The target was flavodoxin from Peptacetobacter hominis: MIRLSKSAVIYFSRAEENYFDGALRYIEKGNTKVIAEKIADETNADIFEIKMLNPYSDNYRTCTEQAKEDLQKGIRPEIEIELKNLDGYTTVYLGYPNYWNTIPMPVLSAIEKFNWDGITICPFCTHEGSGLGCSVKDIQKAAKGASVSEAISIYGSQRDKSDDIIKSWIGRIQK

The starting design was a 67-residue minibinder: QSARKKKYFKKLRKLMAEHQDLAKVADAFDDDDVEELRELFDELMDIFEEMNDEEAQDMVTAFFFNS

The predicted pose of the binder on its target:
């Protein structure tokens, strides 16, 4: 008997002061969140945000330095997510901005909280020139038991023009 | 090392003057170029810091840090 599959979107995103459209700007919604919502709309997935208990600075430069330090020291920032476990899901769309060539450390914190056996992870990454970096490799290493699908990278500054590329990607993954 | 740094510094400044959009600037760099930028990051940031060019510092940082 084949059970109906269910999808989740799990993502980390940062709003406020960011490099966007050629300059530092205040953005009310982070790039990864915009993409995560588009994916959830397309797939009818449940959507869950990874929230840091102690967020990085609102200041862009300070944030980049804090994230670099966490990466260099292997820090797992404390996070909250309104998802107890992955029971009932077969597919998780995992979203993150590219932080210093890989996943943000709060994403790693979230990955380490769950059992990934039998789950397909579909990575989506926002960036402004470095693409996926080492993020897919780091996801594969951390999410033991998961299968990792074709990942997609999307320019954050092009987030509002991404509908067709997202639909095409989801179509390839679901086949 | 110093010649590589000058090459990428000049390329970044030229592309920034031609484009107001980092995605278009990024399109001018292939994977080998991005790897060179990563290796030269601290050195390029030092140059832009000495010139007090915060826009260039933010742009180079944004190659490797998104939201």
């Amino acid at each position: 008997m084949i059970r109906l599959s269910k999808s989740a979107v799990i993502y980390f995103s940062r709003a406020e002061e960011n490099y966007f459209d050629g300059a530092l700007r205040y953005i009310e919604k982070g790039n990864t969140k915009v993409i995560a919502e588009k994916i959830a709309d397309e797939t009818n997935a449940d959507i869950f945000e990874i929230k840091m208990l102690n967020p990085y600075s609102d200041n862009y430069r300070t944030c980049t330095e804090q994230a670099k330090e966490d990466l260099q020291k292997g820090i797992r920032p404390e996070i909250e997510i309104e998802l107890k476990n992955l029971d009932g899901y077969t597919t998780v769309y995992l979203g993150y901005p590219n932080y210093w060539n890989t996943i943000p450390m709060p994403v790693l914190s979230a990955i380490e909280k769950f059992n990934w056996d039998g789950i397909t992870i579909c990575p989506f990454c926002t960036h402004e020139g470095s693409g996926l970096g080492c993020s897919v490799k780091d996801i594969q290493k951390a999410a033991k038991g998961a299968s990792v699908s074709e990942a997609i990278s999307i320019y954050g500054s092009q987030r509002d023009k991404s509908d067709d590329i997202i639909k095409s990607w989801i179509g390839r993954i679901q086949k | 090392q110093s010649a590589r740094k000058k090459k990428y510094f000049k390329k970044l400044r030229k592309l920034m003057a031609e484009h107001q959009d980092l995605a278009k600037v990024a399109d001018a760099f292939d994977d080998d170029d991005v790897e060179e930028l990563r290796e030269l990051f601290d050195e390029l940031m030092d140059i832009f810091e000495e010139m007090n060019d915060e826009e260039a510092q933010d742009m180079v940082t944004a190659f490797f840090f998104n939201s």

The site on flavodoxin centred on loops bearing Trp100 and Glu128 to Ser130, flanked by Tyr19, Tyr155 and a helix carrying Tyr60 and Arg61. The binder approached with three helices and laid its tail among those loops. All structures and binding effects here came from calculation, not experiment.

We began with A26L+F63N. The binder's loop residue Ala26 grazed the target's Glu128, Gly129 and Tyr155, while Phe63, in helix 3, rested on Gly129 and hydrogen-bonded through its backbone to Ser130. Predicted binding was reduced, and no reliable placement emerged. Losing the ring over Gly129 may have mattered, but so might crowding by leucine.

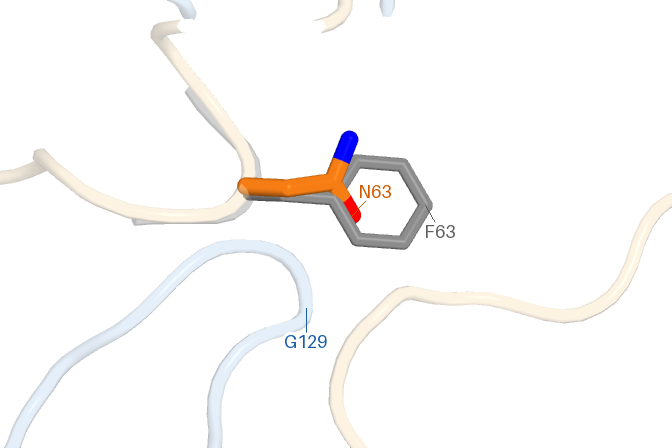
F63N beside target Gly129, with the old side chain gray, the new one orange and target residues blue. Here and below, any dashes link polar atoms that lie close in one sampled model; the text counts only contacts that most of the models share.

Next came F41V+E55I. Phe41, in helix 2, leaned on the target's Trp100, and Glu55, in helix 3, brushed its Gly22. This candidate underperformed the starting design in silico, with an uncertain pose. Both replacements branch at the beta carbon, which helices tolerate less well, though neither was tested alone.

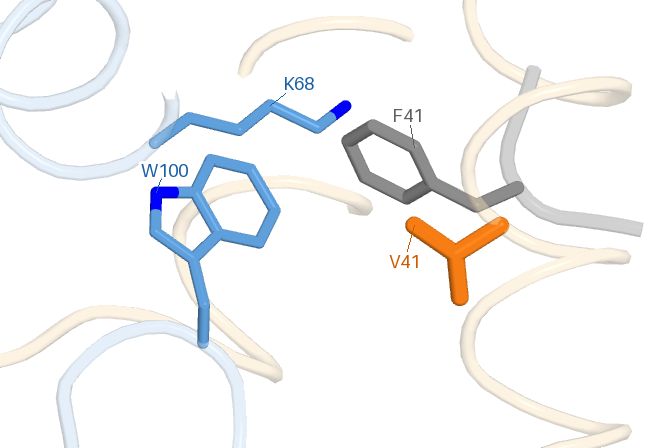
F41V with target Lys68 and Trp100.

F65M changed a tail residue nestled among the target's Tyr60, Cys63, Thr64, Ala67, Tyr99 and Trp100. It was inferior by the score and could not be placed with confidence. A flexible chain probably filled this aromatic pocket less well than a flat ring.

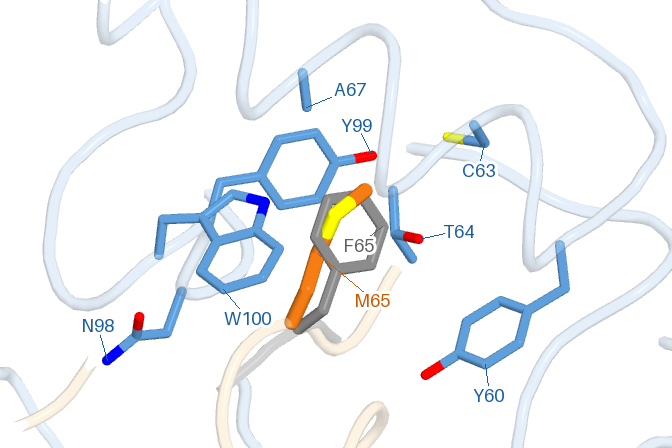
F65M among target Tyr60, Cys63, Thr64, Ala67, Asn98, Tyr99 and Trp100.

A23G removed a helix 1 methyl group that touched the target's Tyr155. Predicted binding fell, and the docking was unreliable. Glycine may have both given up that contact and loosened the helix.

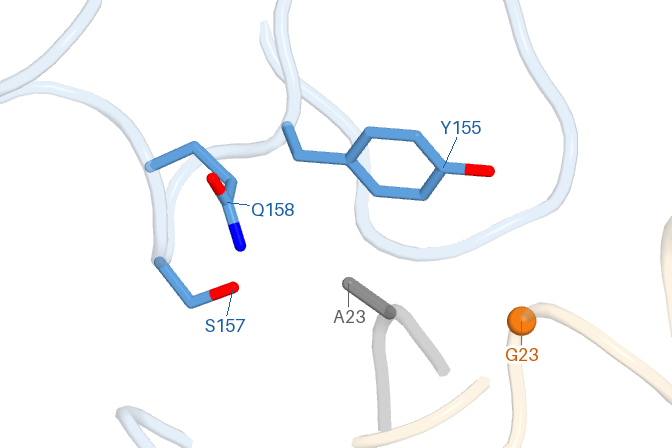
A23G, overlaid on the earlier design's pose, near target Tyr155, Ser157 and Gln158.

F41I+M59A altered the binder's Phe41, against target Trp100, and its helix 3 residue Met59, against target Tyr19. The pair underperformed in silico, without a trustworthy pose. Trimming hydrophobic surface beside both aromatics was a plausible cause. The starting sequence remained the working design.

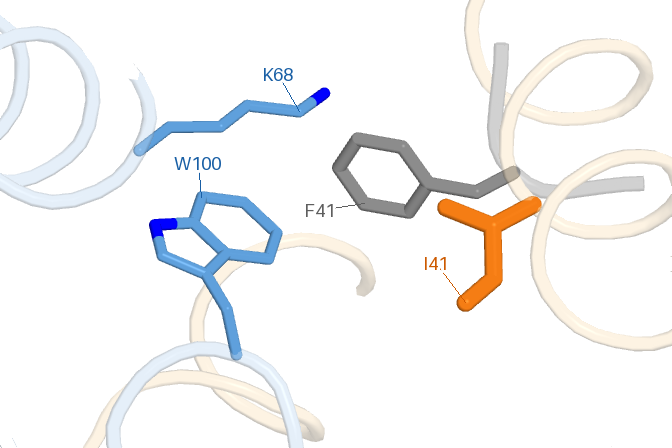
F41I with target Lys68 and Trp100.

F41M+A62G revisited that Trp100 contact and also changed Ala62, which lay in helix 3 against the target's Tyr19. Predicted binding improved, and this became the working design. Gly62 made a backbone hydrogen bond to target Tyr60, and the binder's Glu54 formed a salt bridge with Arg61 as Gln57 let go of it. Met41 had no stable contact in this model, though later ones put it against target Trp100 and Asn101. Helix 3 may have settled differently, but neither mutation could take sole credit.

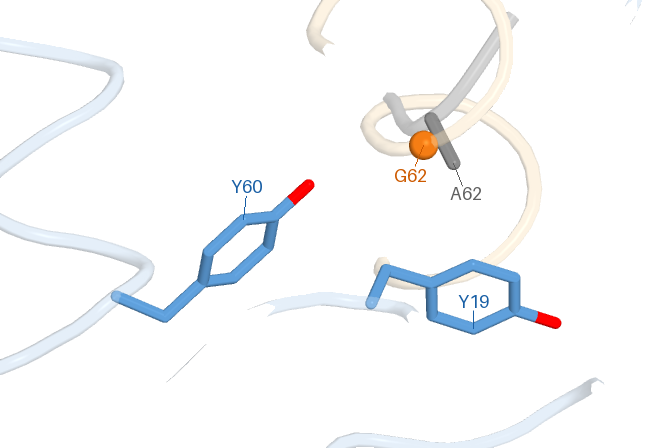
A62G with target Tyr19 and Tyr60.

A28P changed a residue in the loop after helix 1 that had no lasting contact with flavodoxin. It outperformed the working design in silico by a wide margin and was carried forward. Pro28 lay against the target's Leu132 and Val136. The binder's His19 also reached target Asn101 and Ser130, and its Gln20 reached Gly129, while Asp27 lost its hydrogen bond to Tyr155. Proline likely stiffened the loop while offering a nonpolar ring to a nonpolar patch.

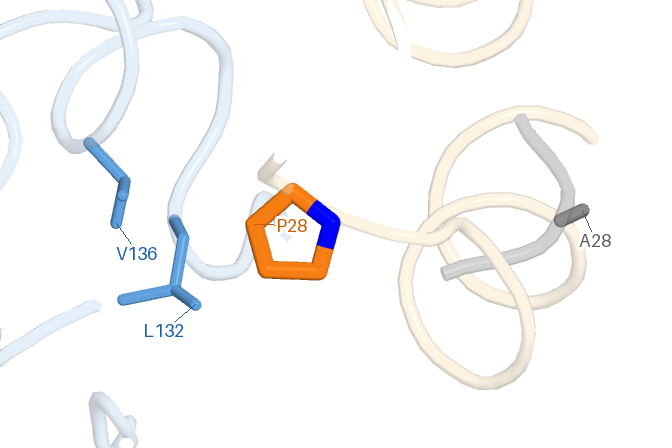
A28P with target Leu132 and Val136, the old binder overlaid on the new pose.

F29L altered the neighbouring residue, which touched the target's Val136, Gln140 and Val148 and made a backbone hydrogen bond to Lys137. Predicted binding dropped sharply. Leu29 found no consistent partner, and the binder's His19 lost its bond to target Asn101. Leucine apparently lacked the reach and breadth to hold this surface.

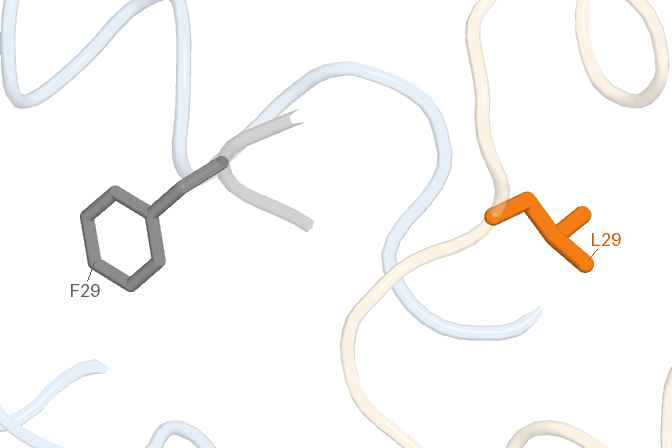
F29L, with the old binder overlaid on the new pose and no target residue near enough to draw.

P28E replaced the ring resting on the target's Leu132 and Val136. The candidate was far inferior by the score. Glu28 made no stable contact, and the binder's His19 came away from target Asn101 and Ser130. A flexible, charged residue presumably offered neither proline's rigidity nor its fit to the patch.

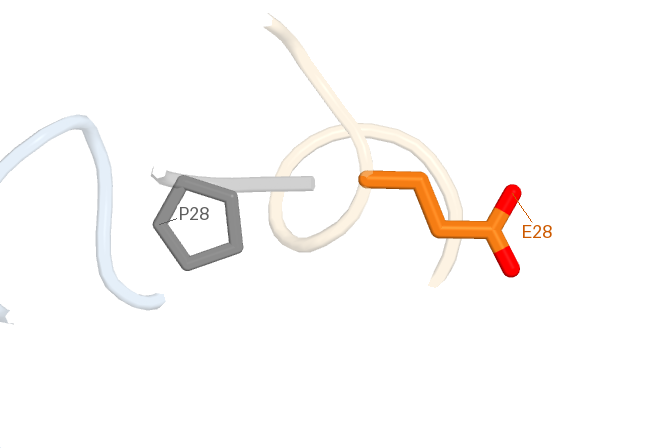
P28E, with the old binder overlaid on the new pose and no target residue near enough to draw.

D58V+G62M both fell in helix 3. Asp58 touched the target's Tyr19 and formed a salt bridge with Arg61, while Gly62 now only skimmed Tyr19, Tyr60 and Glu128. Predicted binding was essentially unchanged, and the working design stood. Val58 lost the salt bridge, but Met62 lay against target Tyr19 and Gly22. Gain and loss may have cancelled, and position 62 evidently had room for more than glycine.

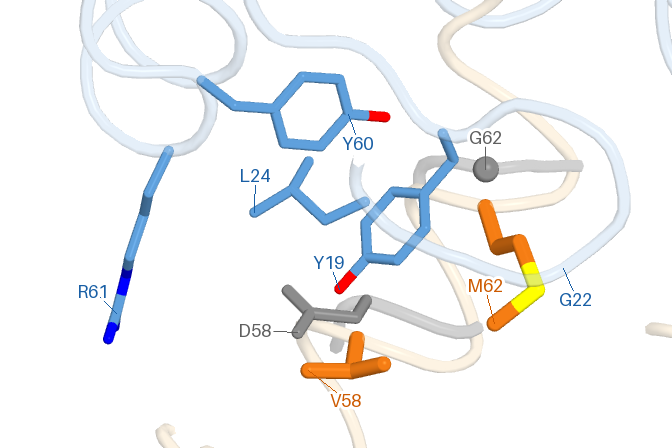
G62M and D58V with target Tyr19, Gly22, Leu24, Tyr60 and Arg61.

M45A+E54D shortened Met45, in helix 2 against the target's Lys68 and Trp100, and Glu54, paired with its Arg61. The candidate performed about equally in silico and was not kept. Asp54 preserved the salt bridge. Ala45 lost contact, but the binder's Phe48 came against Trp100, perhaps compensating.

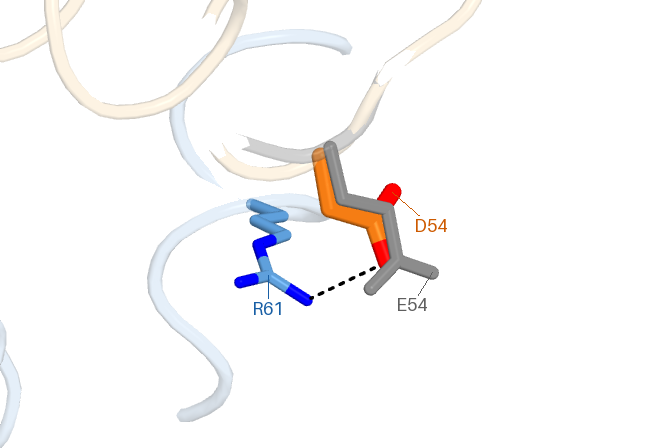
E54D with target Arg61.

M41L+N66H changed Met41, against the target's Trp100 and Asn101, and the tail residue Asn66. That asparagine hydrogen-bonded to target Asn31, Thr126 and the His127 backbone, touched Pro97, and paired backbones with Asn98. Predicted binding was greatly reduced, and the pose was left in doubt. Histidine may have fitted this polar network poorly, though leucine could have contributed.

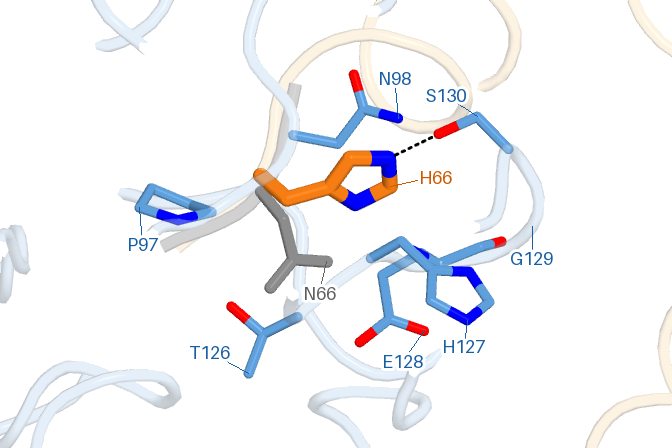
N66H among target Pro97, Asn98, Thr126, His127, Glu128, Gly129 and Ser130.

N66F changed that same hydrogen-bonding asparagine on its own. It underperformed heavily in silico. Phe66 kept the backbone bond to target Asn98 and touched Asn31, Thr126, His127, Glu128 and Gly156, but the side-chain hydrogen bonds vanished, as did one from the binder's Ser67 to Asn31. Nonpolar bulk seemed a poor substitute for the amide.

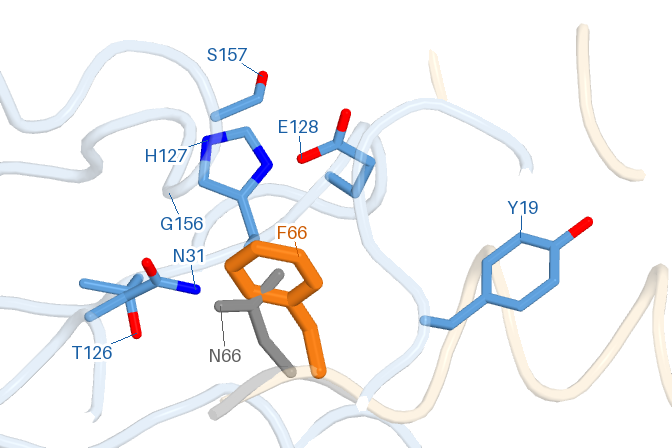
N66F among target Tyr19, Asn31, Thr126, His127, Glu128, Gly156 and Ser157.

F64M+N66L replaced Asn66 together with Phe64, which ended helix 3, touched the target's Trp100, Asn101 and Ser130, and paired backbones with Trp100. By the score, this was much inferior. Met64 retained all those contacts, whereas Leu66 lay against target Tyr19, His127 and Glu128 without the amide's hydrogen bonds. Position 66 was therefore the likelier cause.

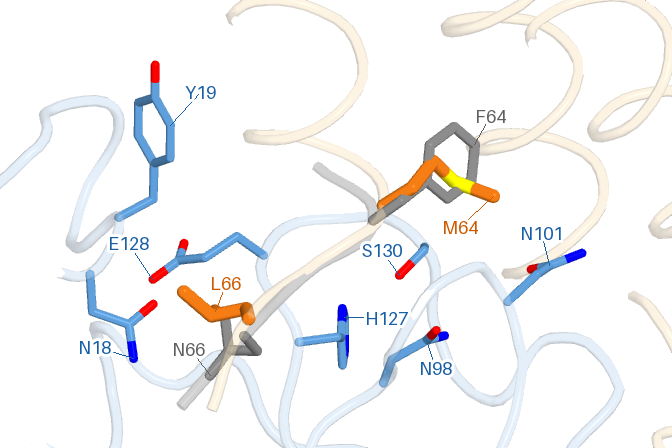
N66L and F64M with target Asn18, Tyr19, Asn98, Asn101, His127, Glu128 and Ser130.

Q20E+R38Q changed Gln20, in helix 1, which touched the target's Gly129 and hydrogen-bonded to Tyr155, and Arg38, in helix 2, which lay against its Cys134. Predicted binding improved, and both mutations were kept. Glu20 held its contacts and also nestled against Tyr155, while Gln38 only brushed target Asn101 and Cys134. A carboxylate may accept tyrosine's hydrogen bond more strongly, but the pair also made the binder more negative, and the effects were not separated.

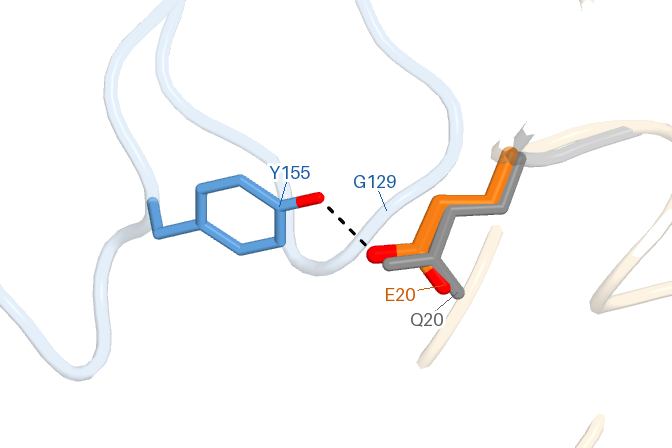
Q20E with target Gly129 and Tyr155.

That candidate was the best overall. Carrying Q20E+A28P+R38Q+F41M+A62G, it far outperformed the starting design in silico, with a confidently predicted interface.

Its sequence was: QSARKKKYFKKLRKLMAEHEDLAKVADPFDDDDVEELQELMDELMDIFEEMNDEEAQDMVTGFFFNS

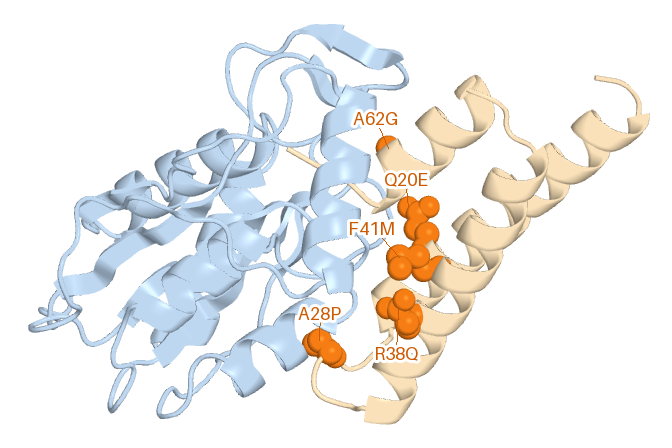
The final complex, with flavodoxin pale blue, the binder pale orange and side chains differing from the start as orange spheres.

So what did this target want? The predictions favored two anchoring regions on the binder. One was a loop with rigid, nonpolar Pro28 against the target's Leu132 and Val136, and aromatic Phe29 across Val136, Gln140 and Val148. The other was the tail, with the ring of Phe65 beside target Tyr99 and Trp100, and the small amide of Asn66 bonded to Asn31, Thr126 and His127.

With less certainty, since these were changed in pairs, they favored glutamate at binder position 20 facing target Tyr155, glutamine at 38, methionine at 41 and phenylalanine at 63. Either acid served at 54 opposite target Arg61, and positions 45, 58 and 62 appeared tolerant. They argued against glycine at 23, glutamate at 28, aliphatic substitutes for the rings at 29 and 65, and bulkier residues that gave up the hydrogen bonds at 66.